# Side-chain changes in a minibinder for an SCP2 domain-containing protein

The target is an SCP2 domain-containing protein from *Cytobacillus horneckiae*.

Target sequence: MSSDFLKEKSKESGRKKEHFLRIIHIKKKAVVTKIEKLTAEFNQSLQNNAHIHQLVQHSLTILIETNGVKKSLALTTKQKLVINQKPPNTHDVYLRGQDDEIQSILLGSKSLKKAVENKEIELKASFRHILLLDSIFLLNRRR

Starting binder sequence: SERIRRVVRKVKKLRKAADKALEEGDSERREKIAERYDRIMGRMMNGDDEDEEEEEEEEEEEE

The two are predicted to dock like this:
């Protein structure tokens, strides 16, 4: 059991670790791209439903956590959901769940409020923010 | 789209009522607001094309 054996194990462990980190990076990039696409789809639908955005009187910061990725979004008063490039330290709403649940909620095919009640997602938000987001996502539903 | 506008108006009223209930600490009123919200949105999700205009009329009187 020489030092050569231990060196060989260390080199193999390093290669497996580097490969594992690359897979994680690819998966996280795919999640980020998905969030970008969902945001764009939400905004496209919102263009056809301008009265829905009347509900937004102040910008709202939403921290979404899914599959090990955290992204900060802002629902702005200017009829847009945008990705905050520099996420703030605080947020008005925290939403955590799996990719498909987050997608269904943002696109309005599943109620945010009911998903929380059924424990399918975790939500930390005030009552008034829950009513705002649940209504906007449902009313902006794609058909 | 007139149906969506009516729902938006109802949600605006419910959010104002929610703000007032929170200021006053009225948890019973908050629960009633949540129940009414669930009815309004449940109708929207299930009956958008089938059951239009079956609500009671708005009863708010001008002074």
């Amino acid at each position: 059991m020489s030092s050569d054996f231990l060196k060989e194990k260390s080199k193999e462990s390093g290669r497996k670790k580097e490969h594992f980190l690359r897979i994680i990076h690819i998966k996280k990039k795919a999640v980020v791209t998905k969030i970008e696409k969902l945001t764009a789809e939400f905004n496209q639908s919102l263009q056809n439903n301008a009265h829905i955005h009347q509900l937004v009187q102040h910008s709202l910061t939403i921290l979404i956590e899914t599959n090990g990725v955290k992204k900060s979004l802002a629902l702005t008063t200017k009829q847009k959901l945008v990705i905050n490039q520099k996420p703030p330290n605080t947020h008005d709403v925290y939403l955590r769940g799996q990719d498909d649940e987050i997608q269904s909620i943002l696109l309005g095919s599943k109620s945010l409020k009911k998903a929380v009640e059924n424990k399918e997602i975790e939500l930390k938000a005030s009552f008034r923010h829950i009513l705002l987001l649940d209504s906007i996502f449902l009313l902006n539903r794609r058909r | 789209s007139e149906r969506i506008r009516r729902v938006v108006r109802k949600v605006k009223k419910l959010r104002k009522a929610a703000d007032k209930a929170l200021e006053e600490g009225d948890s019973e009123r908050r629960e009633k607001i949540a129940e009414r919200y669930d009815r309004i949105m449940g109708r929207m999700m299930n009956g958008d094309d089938e059951d239009e205009e079956e609500e009671e009329e708005e009863e708010e009187e001008e002074e």

All structures and outcomes here are model predictions, untested by experiment.

## K12N + M41V

In the starting binder, K12 on helix 1 hydrogen-bonds to target Q54, and M41 on helix 2 rests against target L138 and L139. Changing both is predicted to be very harmful. N12 only grazes the target, and V41 keeps target L138 but loses L139. Both replacements may be too short.

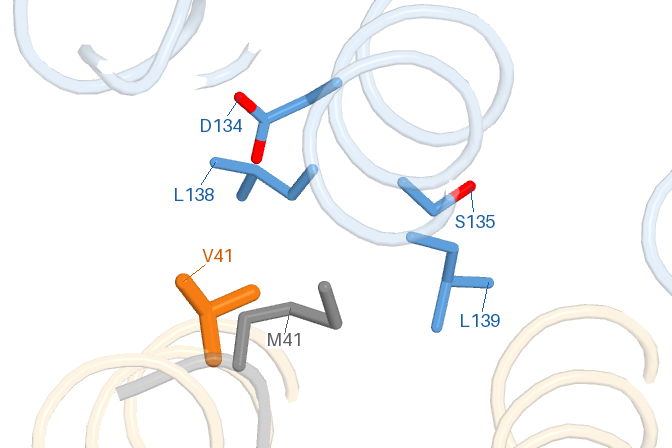
M41V, with the old side chain gray, the new one orange, and target D134, S135, L138 and L139 blue. The close-ups each come from a single predicted structure, whose polar contacts are dashed; the text goes by what most predictions agree on, which may be fewer bonds.

## V11L + Y37F + M41Y

Binder V11 touches target L55 and S135, and M41 meets target L138 and L139. Binder Y37 lies against target K113 and L131, hydrogen-bonding to target D134 and the S135 backbone. Predicted binding is greatly reduced. The binder cannot be placed reliably, so no contacts explain the loss.

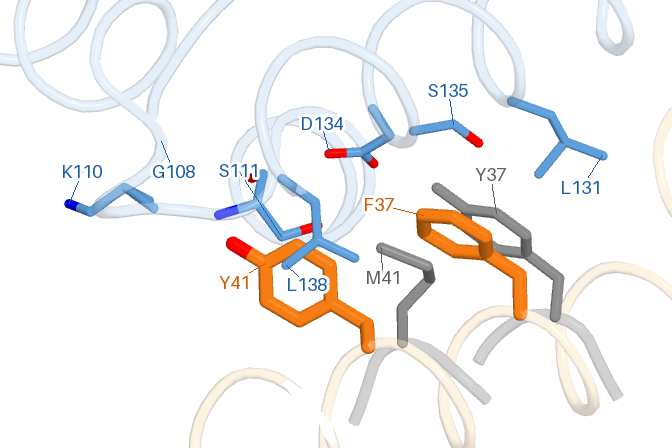
Y37F + M41Y near target L131, D134, S135 and L138.

## A18E + M41I

Binder A18 sits against target F127, and M41 against target L138 and L139. This pair is computed to be strongly unfavorable. Again no dependable pose emerges, although a charge beside an aromatic ring or a branched residue at 41 could fit poorly.

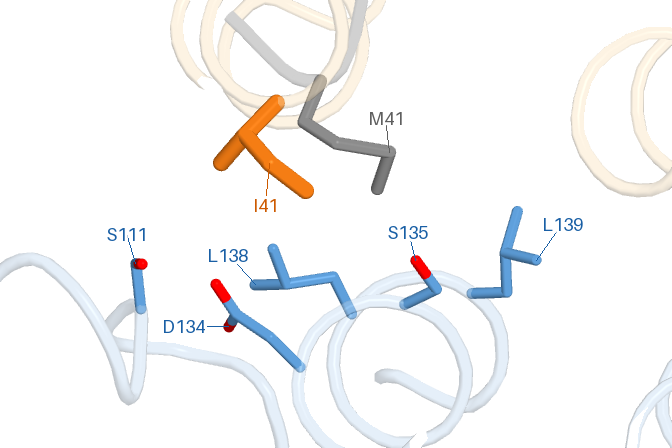
M41I beside target D134, S135, L138 and L139.

## A18P + R30L + D49G

Binder A18 and R30 both touch target F127, while loop residue D49 has no lasting contact. The variant is far inferior by the score. P18 and L30 still reach the ring and G49 stays free, so contacts explain little. Proline may strain helix 1.

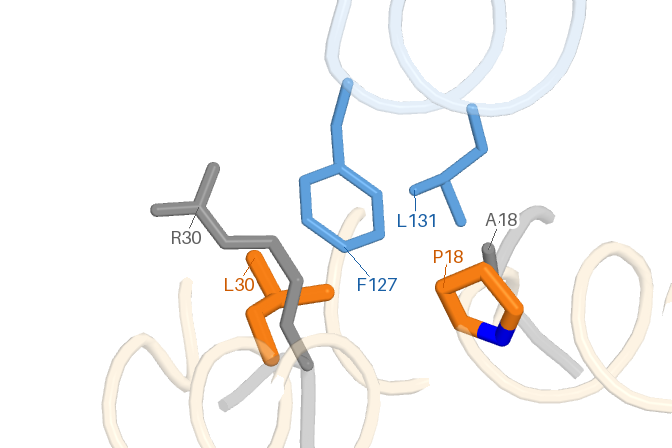
A18P + R30L with target F127 and L131.

## A18P + I33V

From different helices, binder A18 and I33 converge on target F127. The changes are predicted to be harmful. V33 keeps its contact, but P18 has no steady partner. Proline lacks the amide hydrogen that a helix uses, a plausible cost in both variants containing it.

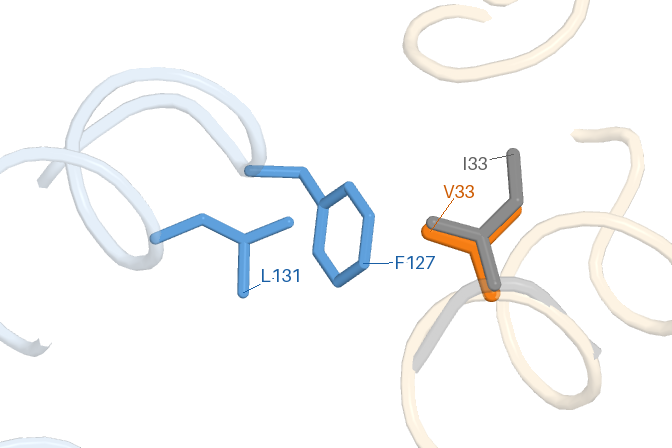
I33V beside target F127 and L131.

## M41R + D49E

Binder M41 makes nonpolar contacts with target L138 and L139, whereas D49 holds none. Predicted binding is essentially unchanged, and the starting design is kept. R41 touches target S111 and L138, forms a salt bridge with target D134, and hydrogen-bonds to the target backbone at G108 and K110. These gains may offset the loss of target L139 by binder positions 41 and 44.

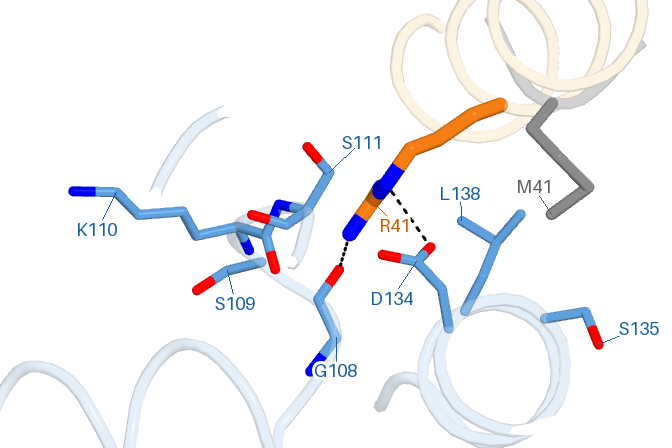
M41R among target G108, K110, S111, D134 and L138.

## I4L + Y37S + M45N

Binder I4 skims target N49, H51 and I52, Y37 bonds to target D134 and S135, and M45 leans on target L138 and R141. The combination is computed to be highly unfavorable. L4 gains target N49 and L139, and N45 hydrogen-bonds to target R141, but S37 scarcely reaches the surface. Losing the tyrosine probably outweighs the gains.

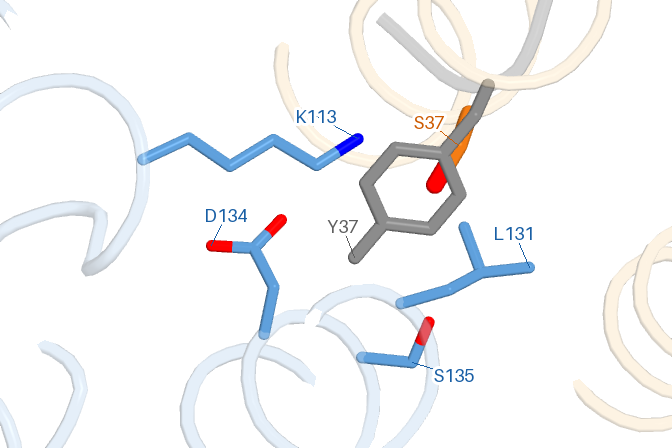
Y37S with target K113, L131, D134 and S135.

## K12L + L22E

On binder helix 1, K12 hydrogen-bonds to target Q54, and L22 has no stable partner. The pair is predicted to be helpful, and both changes are carried forward in the best design so far. L12 settles against target L55, while E22 touches target S126 and F127 and hydrogen-bonds to the latter's backbone. Either the leucine pairing or the new polar contact could account for the gain.

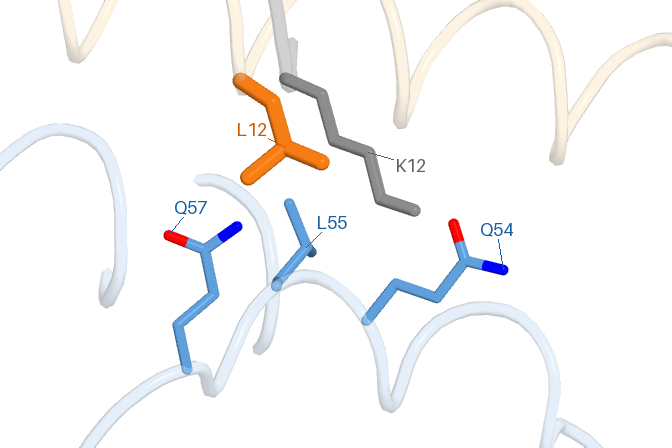
K12L beside target Q54, L55 and Q57.

## L12Q + R30K + Y37F

Binder L12 now covers target L55, R30 meets target F127, and Y37 bonds to target D134 and S135. Against the best design so far, predicted binding is sharply reduced. All three replacements keep their neighbors, but F37 loses both hydrogen bonds. The missing hydroxyl is a likely cause, though it is not isolated.

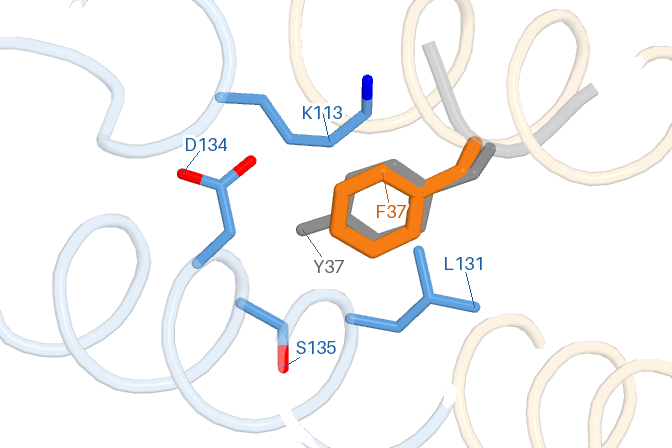
Y37F facing target K113, L131, D134 and S135.

## L12Y + E22Y + A34R

Binder L12 contacts target L55, while E22 and A34 border target F127. By the score, this variant is much inferior. Y12 adds a hydrogen bond to target Q57, but Y22 disengages and R34 presses against target K113. Repulsion between positive charges and the lost E22 contacts may both contribute.

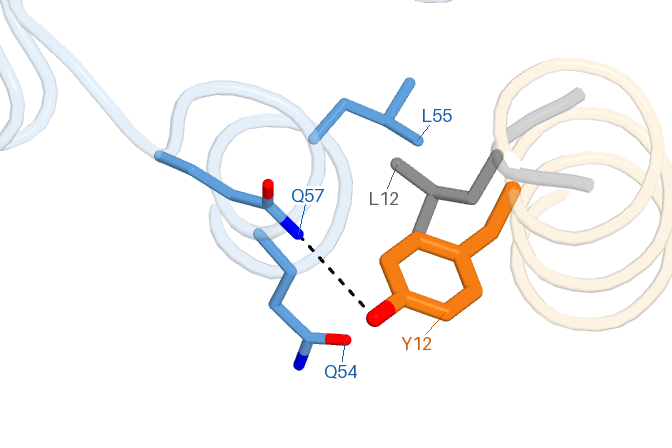
L12Y with target Q54, L55 and Q57.

## V8I + D19P + Y37W

Binder V8 touches target I52 and L55, D19 forms a salt bridge with target R128, and Y37 bonds to target D134 and S135. The changes are predicted to be severely harmful. I8 shifts to target H51, P19 loses the salt bridge, and W37 makes neither hydrogen bond. Lost polar pairing and another helical proline are plausible causes.

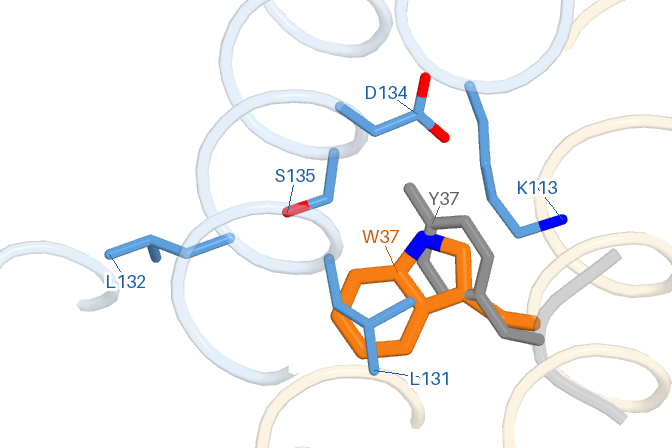
Y37W near target L131, D134 and S135.

## E22Q + Y37N + M41V

Binder E22 bonds to the target F127 backbone, Y37 to target D134 and S135, and M41 spans target S135, L138 and L139. Predicted binding is greatly reduced. Q22 makes only glancing contact, and N37 bonds to target S135 but misses D134. V41 keeps its partners, suggesting that the other changes matter more.

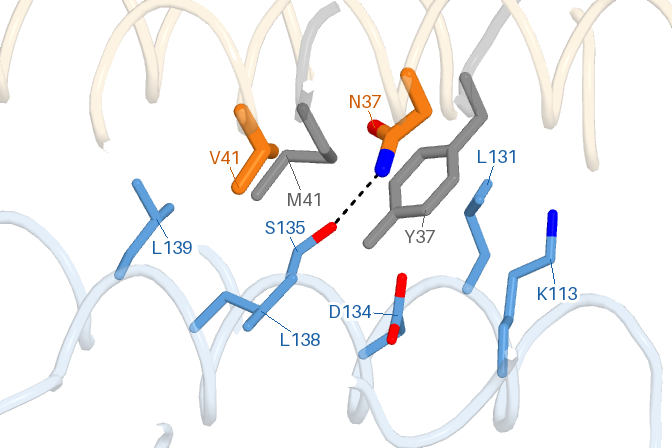
Y37N + M41V along target L131, D134, S135, L138 and L139.

## D38G + M44L

On binder helix 2, D38 forms a salt bridge with target K113 near target E117, and M44 touches target L139. The pair is computed to be very unfavorable. L44 keeps its partner, but the salt bridge disappears and binder M41 loses target L139. Flexible glycine may also loosen the helix.

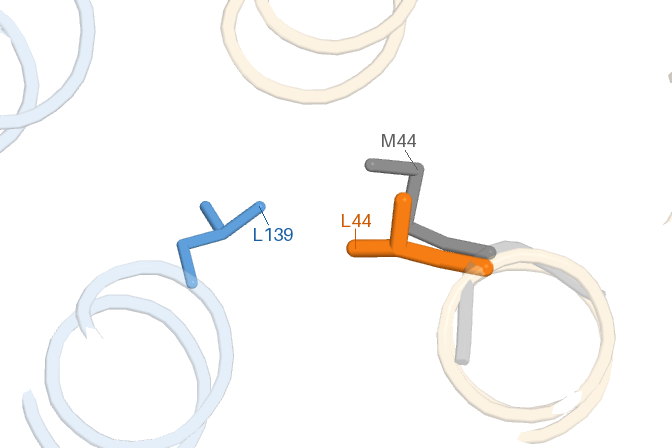
M44L beside target L139.

## R15V + M41R + M44Y

Binder R15 bonds to the target L55 backbone and lies over target L131 and L132. M41 spans target S135, L138 and L139, the last shared with M44. Predicted binding is improved, and all three changes enter the best design so far.

V15 fits against target R128, L131 and L132, and Y44 covers target L138 and L139. R41 again pairs with target D134 and bonds to the target G108 backbone. Since M41R brought no net gain alongside D49E, the benefit may come from nonpolar V15, or from Y44 covering the leucine that R41 leaves.

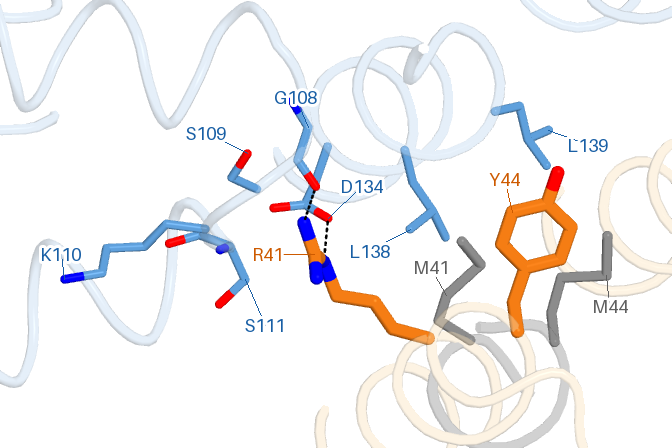
M41R + M44Y with target G108, D134, L138 and L139.

## V7F + A18L + E22Y

Binder V7 touches target L139, while A18 and E22 touch target F127. These changes are predicted to be harmful. F7 and L18 gain neighbors, but Y22 only brushes target F127, and binder R30 and I33 lose it. Extra bulk may crowd helix 2 away from the ring.

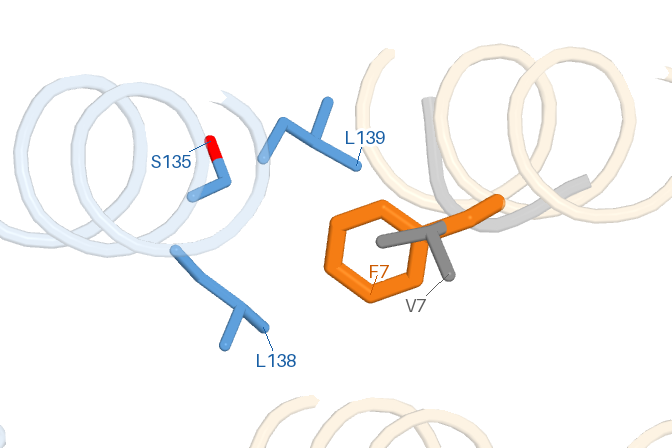
V7F near target S135, L138 and L139.

## L12H + Y37F

Binder L12 rests on target L55, and Y37 bonds to target D134 and S135. The variant is inferior by the score. H12 retains its partner and adds a bond to the target Q54 backbone, whereas F37 loses both hydrogen bonds. This again suggests a role for the hydroxyl, although position 12 also changes.

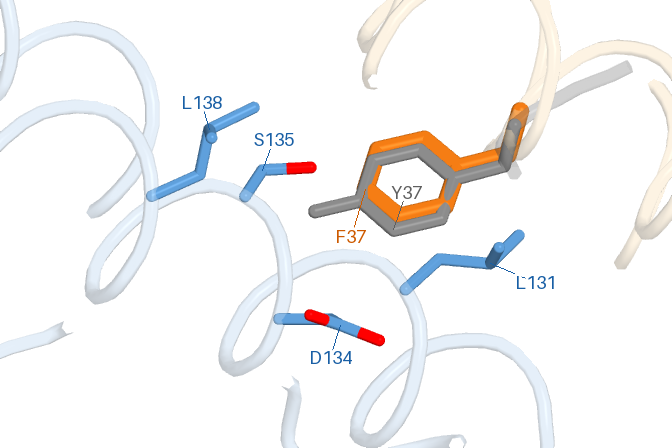
Y37F beside target L131, D134, S135 and L138.

## I4S + K16D

Binder I4 now touches target N49, H51 and L139, while K16 has no persistent contact. The pair is predicted to be harmless but is not carried forward. S4 hydrogen-bonds to target H51, perhaps compensating for lost packing, and D16 remains unengaged.

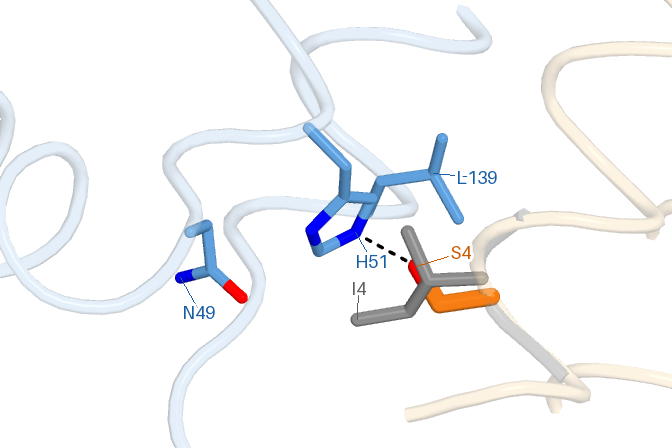
I4S with target N49, H51 and L139.

## V7L + D19W + R41N

Binder V7 contacts target L139, while D19 and R41 form salt bridges with target R128 and D134, respectively. The set is computed to be unfavorable. L7 and W19 keep their neighbors, but N41 hardly reaches the target. Losing both salt bridges is a likely reason.

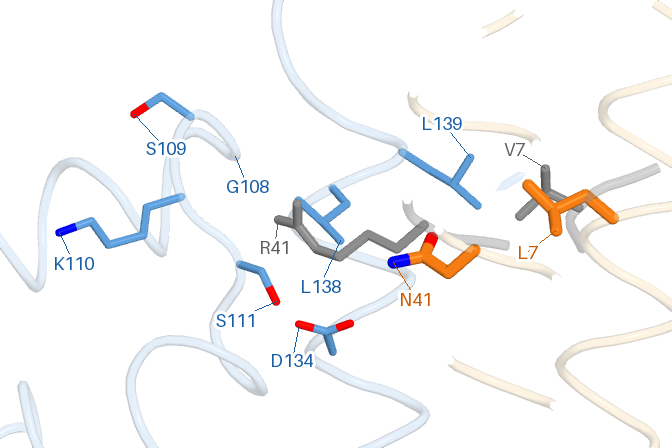
R41N + V7L near target G108, D134, L138 and L139.

## I4L + D38S + D51N

Binder I4 meets target N49, H51 and L139, D38 pairs with target K113, and loop residue D51 has no steady partner. Predicted binding is about unchanged, and the changes are not kept. L4 preserves its contacts, while S38 gives up the salt bridge. That bridge thus seems dispensable, so the D38G + M44L penalty more likely reflects glycine or L44.

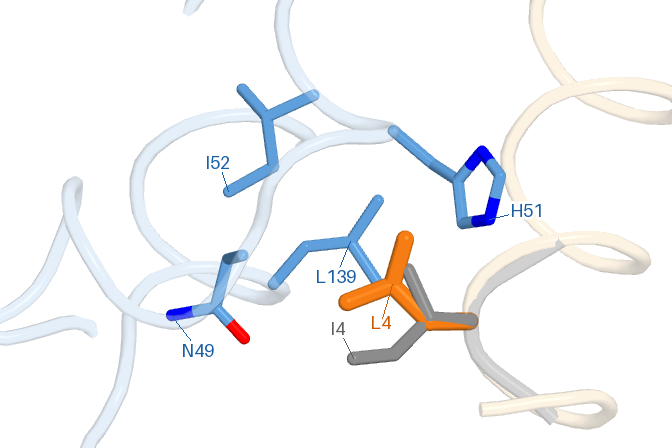
I4L among target N49, H51, I52 and L139.

## K12L + R15V + L22E + M41R + M44Y

The best design overall carries these five changes. Its predicted binding is greatly improved over the start, and its interface is modelled with confidence.

Final binder sequence: SERIRRVVRKVLKLVKAADKAEEEGDSERREKIAERYDRIRGRYMNGDDEDEEEEEEEEEEEE

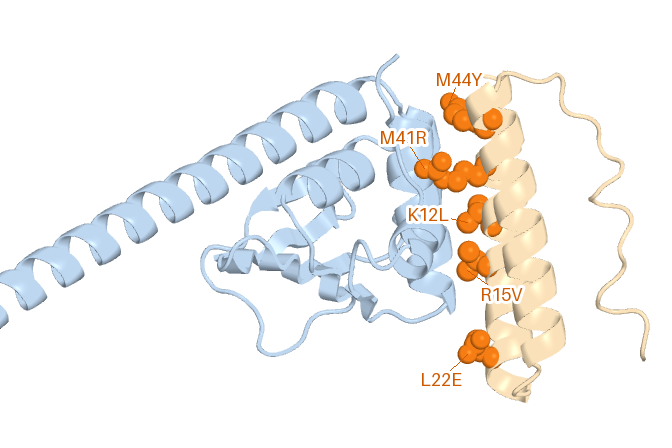
The final complex, with the target pale blue, the binder pale orange and the changed side chains as orange spheres.

The predictions favor nonpolar cover for the target's leucines: binder V8, V11 and L12 on target L55, binder V15 on target L131 and L132, and binder V7, Y44 and M45 around target L138 and L139. Around target F127, they favor small alanines at binder 18 and 34, alongside E22, R30 and I33.

Among polar contacts, they favor tyrosine at binder 37, bonding to target D134 and S135; every variant replacing it fares worse, though none changes it alone. They also favor an acid at binder 19 for target R128, and a long side chain at binder 41, either methionine or an arginine that reaches target D134.

Binder position 4 appears tolerant, and 38 accepts serine. As far as combined changes can show, the predictions disfavor proline or glycine within the helices, added bulk around target F127, a positive charge at binder 34 beside target K113, and short side chains at binder 37 or 41.